# Editing a minibinder against a DUF5320 protein

The target was a DUF5320 domain-containing protein from Acetobacteraceae.

Target sequence: MSRGSSGRILSIGQKLSTALAEPDRQADGLRNLSVAPQEFVDEFHRLFAGTGVLQDQDKVRAATVLYNTLRNGAARQIELYVQMGKALLAAERKFAPEEWKLLIDRSDTLFKVPKNRAVMWRQVALAVEEGRLPLDLLPDSYSVAYVFTHYEPQRIQKAIEAGVLRPSVTRKEAEHFRRLPLTGQNAGPPPAAELDRLLEQERRLEEKLVAIRARIAELRRGAGALAG

Starting binder: SDEEVDEVLDEFRAKFGAELGDEAYEILEEIYDYMPADDDEENEDMLFDALEQFADELDIDLEEWFEFFFHNFDEDILEALLDQHNQ

The predicted pose of the binder on its target:
């Protein structure tokens, strides 16, 4: 009775306590969790250069614990969307195709999950199961991970080599890389294509700004009328 | 270009047997509005909700629509398609 519950709780807590309490465990925890640990260390040192923070071991330790805790949260997010996708795969395999369609068409009412999330989670989990996407490089965002499920196998390999397939990747990076030629010519966007995209983004932002300014002027006229 | 847009529309009709009515174009405008902001989880959710709404409007399969969309559309093609519709 208490052994089963206590054993599981103590095992999890023991791992965390050991990792935080011992220098080798803290260093091992940083290595195990370090998605660019040197980047964190370098930026932290740069940010607090000329302050007393870097000489305060309690503050340095607190920042290290904070970093590890937040990165563990991101890793947990990835684990959760993969687990949801695996459950969807397992269910799909139990139902006939027409039964599955009826079930998933009602996903928003039955499971309180929009159908599009279910589709994406399932496809990401399938890609991981088939070995098309490495679990340890999955994006923090499931919808970005889903973009990579559309890659050909050789494109996935190129994305890994280029550092595009990584937890912090954005959807635009993933979509852009998907459209690049697979030749050895150019791994990045052509400068002219990037310029055109940025100019179009500028145009859309200018349109939004004009609309905001018009709304502000409208409200100011109303405020003036009210004051008068 | 108009030629690229016409090719995408021809492929859409061939794959789904559907035409884009005014309601479908309104949903494409929402999709276009959500595509640029990829750092915001709310905008990502709205993008995929709008993509699902498009599939529901045309009564087409969502997975096939996702595959078609990610293969054939980017912001430039979508803008050109919307511009062509609006004349």
């Amino acid at each position: 009775m208490s052994r089963g519950s206590s054993g599981r709780i103590l095992s999890i807590g023991q791992k965390l306590s050991t990792a935080l309490a011992e220098p080798d465990r803290q260093a091992d925890g940083l290595r195990n969790l370090s998605v660019a640990p040197q980047e964190f260390v370098d930026e932290f040192h740069r940010l607090f250069a000329g302050t007393g923070v870097l000489q305060d071991q309690d503050k340095v330790r607190a920042a290290t614990v904070l970093y590890n805790t937040l990165r563990n949260g991101a890793a947990r997010q990835i684990e959760l969307y993969v687990q949801m996708g695996k459950a969807l795969l397992a269910a799909e395999r139990k139902f006939a195709p027409e039964e599955w369609k009826l079930l998933i068409d009602r996903s928003d009412t039955l499971f309180k999950v929009p159908k599009n999330r279910a589709v994406m989670w399932r496809q990401v989990a399938l890609a991981v199961e088939e070995g098309r996407l490495p679990l340890d490089l999955l994006p923090d965002s499931y919808s970005v991970a889903y973009v990579f499920t559309h890659y050909e196998p050789q494109r996935i390999q190129k994305a890994i080599e280029a550092g595009v397939l990584r937890p912090s990747v954005t959807r635009k990076e993933a979509e852009h890389f998907r459209r690049l030629p697979l030749t050895g010519q150019n791994a990045g966007p052509p400068p002219a294509a990037e310029l055109d995209r940025l100019l179009e983004q500028e145009r859309r932002l200018e349109e939004k700004l004009v609309a905001i300014r018009a709304r502000i002027a409208e409200l100011r006229r109303g405020a003036g009328a009210l004051a008068g | 270009s108009d030629e690229e847009v016409d090719e995408v529309l021809d492929e859409f009709r061939a794959k789904f047997g559907a035409e884009l009515g005014d309601e479908a174009y309104e949903i494409l405008e929402e999709i276009y509005d959500y595509m640029p902001a990829d750092d915001d989880e709310e905008n990502e959710d709205m993008l995929f909700d709008a993509l699902e709404q498009f599939a529901d409007e045309l009564d087409i399969d969502l997975e096939e629509w996702f595959e078609f969309f990610f293969h054939n559309f980017d912001e430039d093609i979508l803008e050109a398609l919307l511009d062509q519709h609006n004349q």

Every structure and outcome here was computed rather than measured.

## The contact with target His150

The first candidate carried Glu67His, in the binder's fourth helix, where the glutamate only grazed target His150. The verdict on predicted binding: much worse. The edited binder could not be placed on the target with any confidence, and so light a contact did not explain so large a loss. The starting sequence remained the working design.

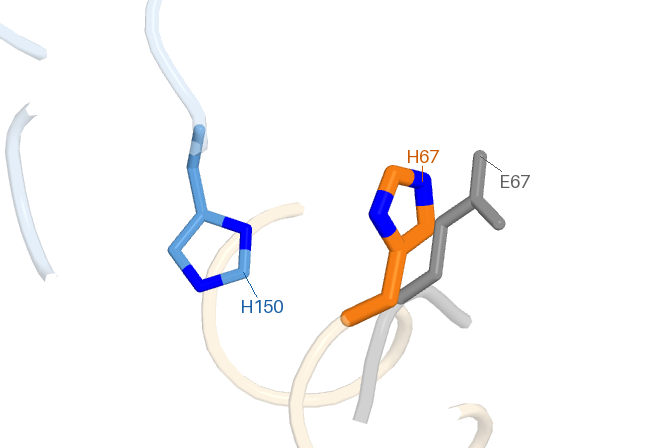
Glu67His beside target His150, with the old side chain in gray, the new one in orange and the target residue in blue. Here and below, any dashes link polar atoms that lie close in one sampled model; the description keeps to bonds found in a majority of the models.

## Around target Arg171 and Lys172

Next came Ala37Lys, in the loop after the binder's second helix. The alanine had brushed target Arg171. Here's what the edit did: it lowered predicted affinity.

The lysine just reached target Lys172, while binder Met35 and Asp38 lost hydrogen bonds to the target's Thr170 to Lys172 stretch. New contacts from binder Pro36 and Glu44 apparently did not compensate. A positive charge probably sat poorly beside two basic target residues.

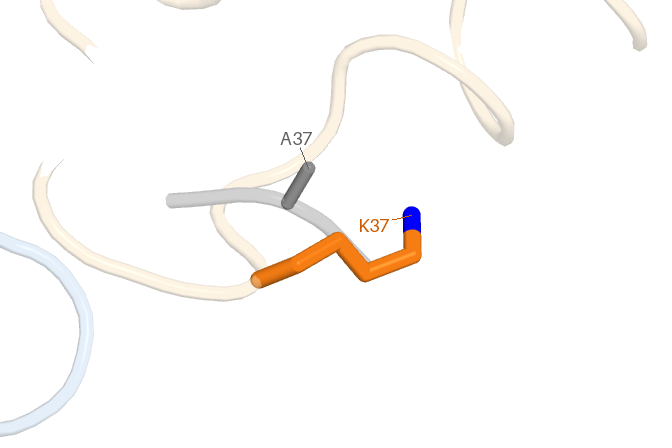
Ala37Lys, with no target residue near enough to be drawn.

Consider Glu75Asp, which shortened a residue in the binder's fifth helix that formed a salt bridge with target Lys172. Relative to the working design, predicted affinity was neither raised nor lowered. Aspartate made the same bridge, suggesting that either length would serve, and the edit was not kept.

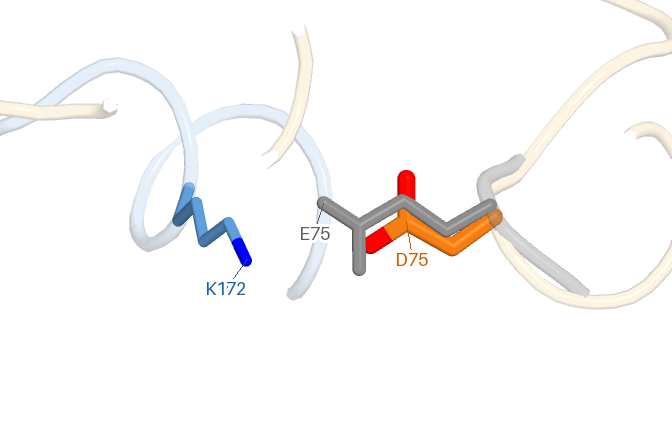
Glu75Asp with target Lys172, the earlier binder laid onto the new pose.

Back in the loop, Asp38Lys reversed a charge. The aspartate had rested against target Arg171 and Lys172, hydrogen bonding to Thr170 and the Lys172 backbone. The computed verdict was that binding worsened.

The lysine found no lasting partner, and binder Leu47 came off target Arg171, although binder Glu44 and Phe48 gained contacts elsewhere. Lost hydrogen bonds and repulsion from the basic patch were both plausible causes.

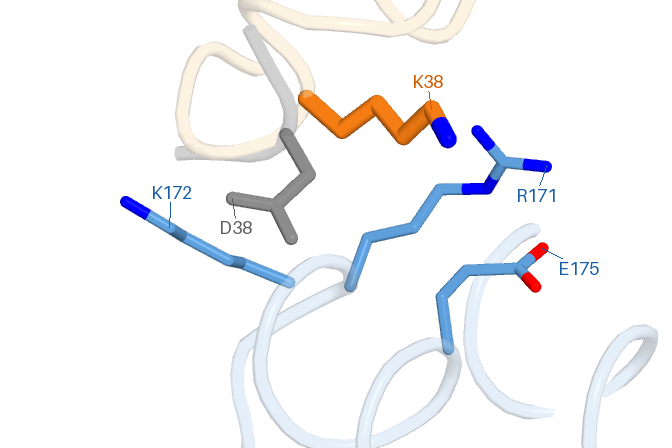
Asp38Lys with target Arg171, Lys172 and Glu175, the earlier binder laid onto the new pose.

Glu79His replaced a glutamate in the binder's fifth helix that lay close to another negative charge, target Glu200. What did this do to the binder? It left predicted affinity about the same. The histidine lay against Glu200 and hydrogen bonded to it, but that friendlier pairing brought no evident benefit, and the working design stood.

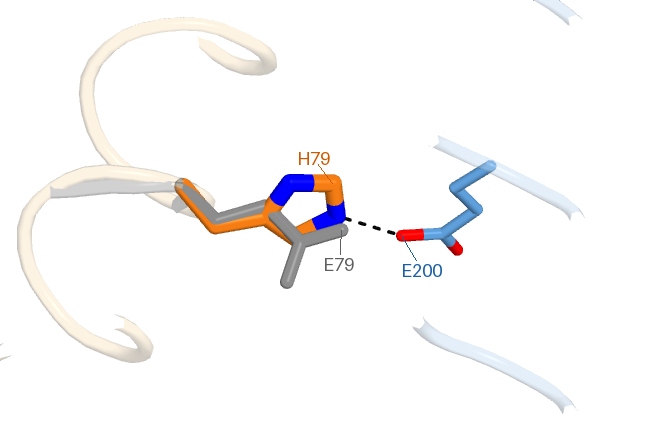
Glu79His with target Glu200, the earlier binder superimposed on the new pose.

Now consider Pro36Val, at the end of the binder's second helix, where the proline's backbone hydrogen bonded to target Lys172. Predicted affinity rose, and this candidate became the working design.

Valine kept that bond, and the neighboring loop changed its grip. Binder Ala37 gained a backbone hydrogen bond to target Lys172, and binder Asp39 took up target Thr170, while binder Asp38 let go of both. Proline restricts the backbone, so replacing it may have let the loop settle more comfortably.

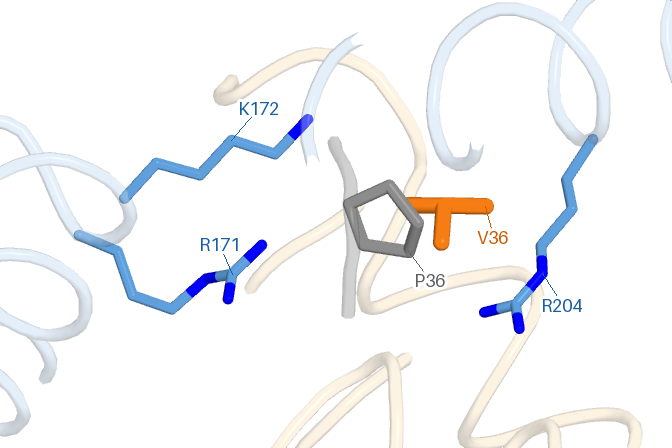
Pro36Val with target Arg171, Lys172 and Arg204.

Glu75Gln removed the charge from a binder glutamate that by now only skimmed target Lys172 and Gln201. The verdict on modelled binding: steady. Glutamine made no persistent contact and was not adopted. Together with the earlier aspartate, it suggested that this position contributed little.

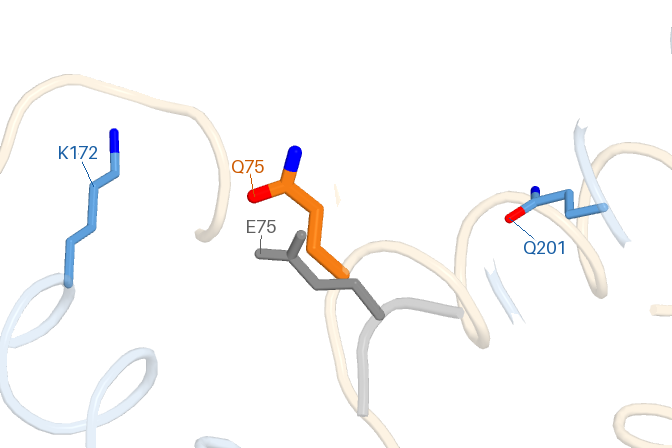
Glu75Gln with target Lys172 and Gln201.

In the binder's third helix, Glu44Leu replaced a side chain that hydrogen bonded to target Ser143 and leaned on Arg171. Here's what that did: it kept expected affinity essentially unchanged, so the glutamate stayed.

Leucine still leaned on the arginine, without the serine bond. Binder Asp39 traded its hydrogen bond with target Thr170 for contacts with Arg171, and binder Asp83 gained a salt bridge to target Arg204. The gains and losses may simply have balanced.

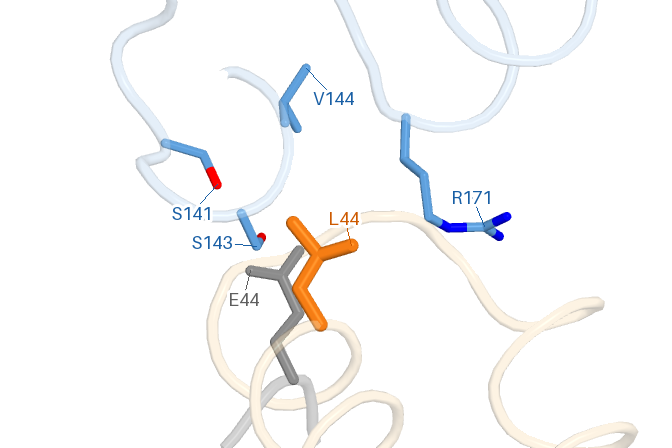
Glu44Leu with target Ser141, Ser143, Val144 and Arg171.

## Around target Asn116 and Met120

Take Glu52Trp, farther along the binder's third helix. The glutamate had nestled against target Asn116, hydrogen bonding to both its side chain and its backbone. Relative to the working design, predicted affinity fell sharply.

Tryptophan spread over target Pro114, Lys115 and Asn116 but made neither bond. Binder Phe48 gained a backbone hydrogen bond to that asparagine, while target Arg117 lost its packing with binder Asp45 and its salt bridge with binder Asp49. Extra bulk was apparently a poor substitute for this polar network.

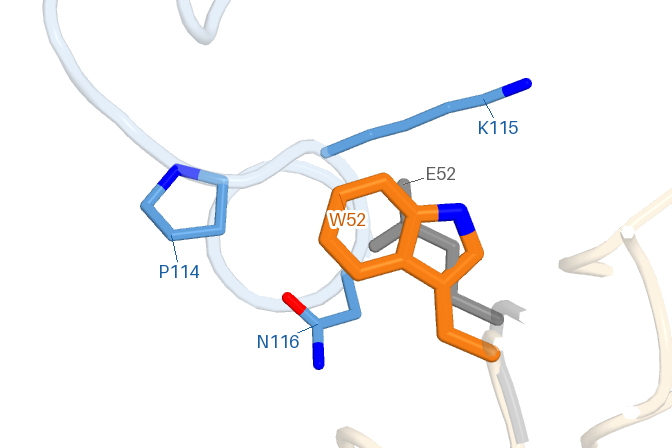
Glu52Trp with target Pro114, Lys115 and Asn116.

One helical turn away, Phe48Thr removed a binder ring that lay against target Met120, Ser143 and Tyr146. The predicted verdict was far weaker binding.

Threonine touched target Asn116 and Met120 but no longer reached the serine or tyrosine. Binder Phe66 and Phe70 picked up contacts with target Met120, and Phe70 with Val147 too. Even so, a small polar side chain probably could not replace the surface that the ring had buried.

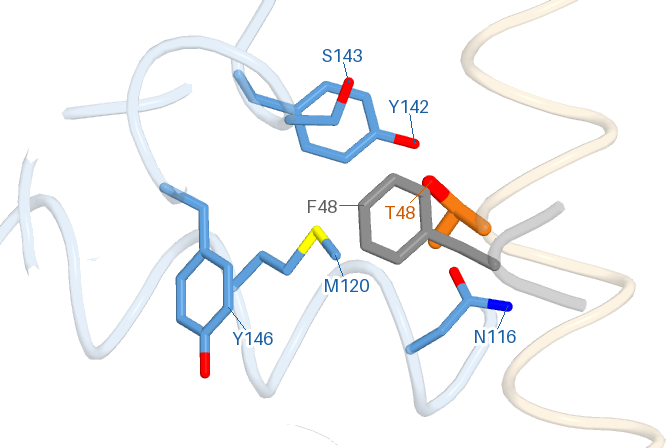
Phe48Thr with target Asn116, Met120, Tyr142, Ser143 and Tyr146.

Phe66Met removed a ring from the binder's fourth helix, where it had pressed against target Asn116, Val119 and Tyr146. Here's what this edit did: it raised predicted affinity, and it joined Pro36Val in the working design.

Methionine kept target Val119 and Tyr146 and reached Met120 in place of Asn116. That asparagine now packed with binder Phe48 instead of Glu52, which retained its hydrogen bonds. Binder Tyr34 also gained a backbone hydrogen bond to target Arg171. A flexible hydrophobic chain may have fitted this surface better than a rigid ring.

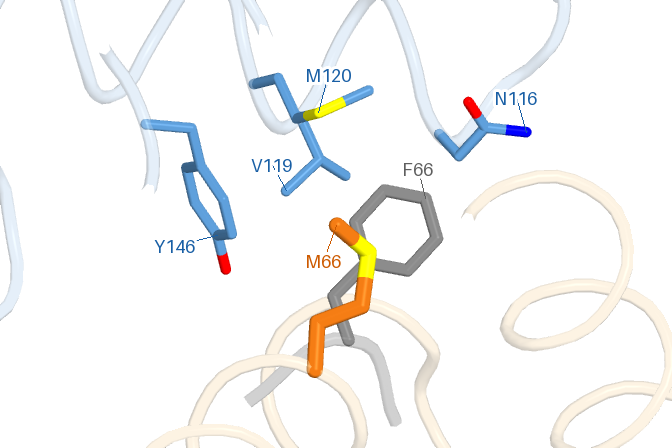
Phe66Met with target Asn116, Val119, Met120 and Tyr146.

## Along the binder's second and third helices

Consider Glu30Asp, in the binder's second helix, where the glutamate had no stable contact with the target. Predicted affinity was about level with the working design, and the edit was left behind. Aspartate found no partner either. The backbone bond from binder Tyr34 to target Arg171 disappeared, which suggested that it mattered little.

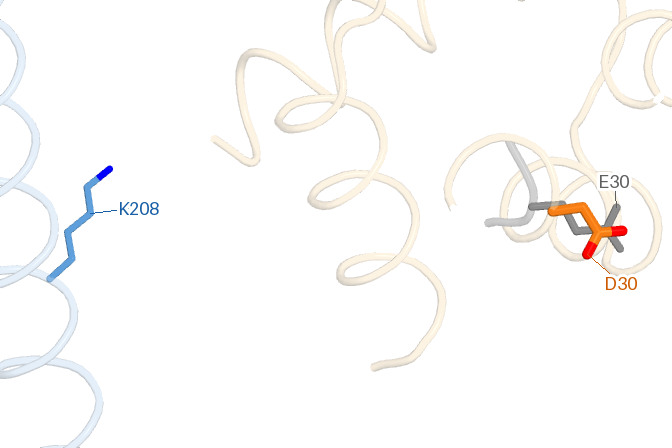
Glu30Asp with target Lys208.

Glu52Leu returned to the binder glutamate that hydrogen bonded to the side chain and backbone of target Asn116. The verdict on computed binding: much worse.

Leucine touched the asparagine without bonding to it, and binder Phe48 lost its contact there. Binder Asp45 and Asp49 lost the same interactions with target Arg117 as they had with tryptophan. Two differently sized replacements had now fared alike, pointing to the missing carboxylate as the likely cause.

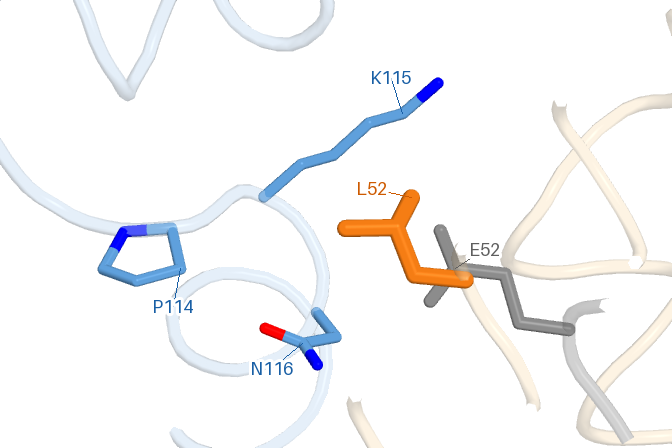
Glu52Leu with target Pro114, Lys115 and Asn116.

Leu47Trp enlarged a residue in the binder's third helix that rested on target Arg171. Its effect on this binder was to lower predicted affinity.

Tryptophan still rested there, but the arginine lost its hydrogen bond with the backbone of binder Met35 and its salt bridge with binder Asp39, which also stopped packing against target Thr170. Met35 bonded to target Lys172 instead, and binder Asp76 gained a salt bridge to target Arg179. The larger ring probably disturbed the loop's hold.

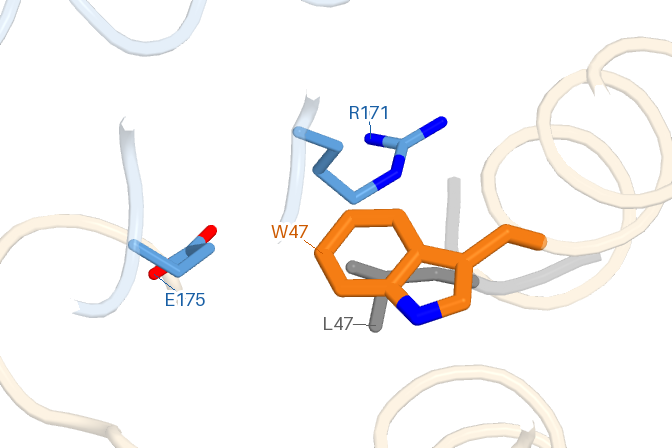
Leu47Trp with target Arg171 and Glu175.

Then take Tyr32Arg, in the binder's second helix. The tyrosine had lain against target Arg204 at the start but had no consistent contact in the working design. Predicted affinity neither rose nor fell appreciably, and the edit was not retained. Arginine also stayed free of the target, perhaps explaining why its charge was tolerated. Binder Tyr34 again lost its backbone bond to target Arg171 without apparent cost.

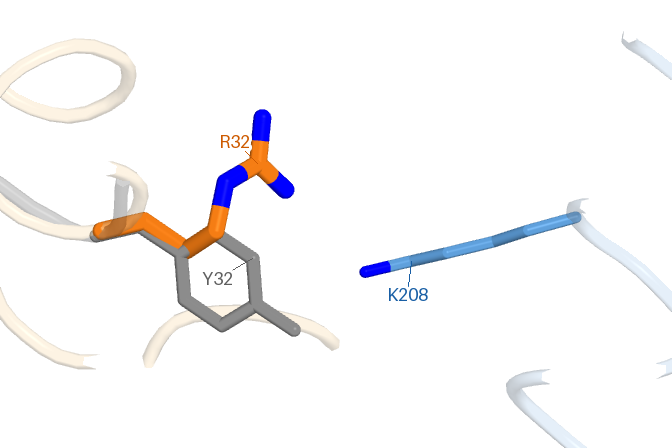
Tyr32Arg with target Lys208, the earlier binder laid onto the new pose.

## The interface as a whole

The best design carried Pro36Val and Phe66Met. It was predicted to bind far better than the starting binder, and its interface was modelled with confidence.

Final binder: SDEEVDEVLDEFRAKFGAELGDEAYEILEEIYDYMVADDDEENEDMLFDALEQFADELDIDLEEWMEFFFHNFDEDILEALLDQHNQ

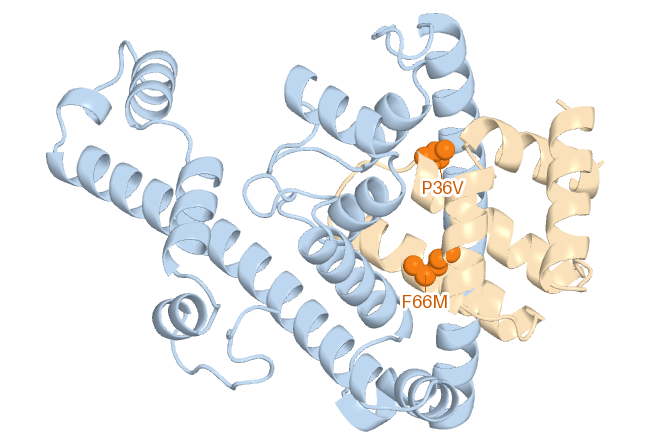
The final complex, with the target in pale blue, the binder in pale orange and the side chains from Pro36Val and Phe66Met as orange spheres.

So what did this target want? The predictions favored a hydrophobic center flanked by acidic side chains. Against target Val119, Met120 and Tyr146, they preferred a binder with a large ring at Phe48 and a flexible nonpolar chain at Met66. Beside these, they strongly favored keeping binder Glu52 for its hydrogen bonds to target Asn116. Binder Asp45, Asp49 and Glu63 paired with target arginines, and binder Phe70 extended the packing, though none of those was edited.

Along target Thr170 to Lys172, the predictions favored valine over proline at binder position 36, an acidic loop after it, and leucine over tryptophan at position 47. Binder positions 30, 32, 44, 75 and 79 were indifferent to the edits tried.

The predictions argued against lysine at binder positions 37 and 38. They argued most strongly against hydrophobic replacements for Glu52, a small polar residue in place of Phe48 and, for reasons the contacts left open, histidine at position 67.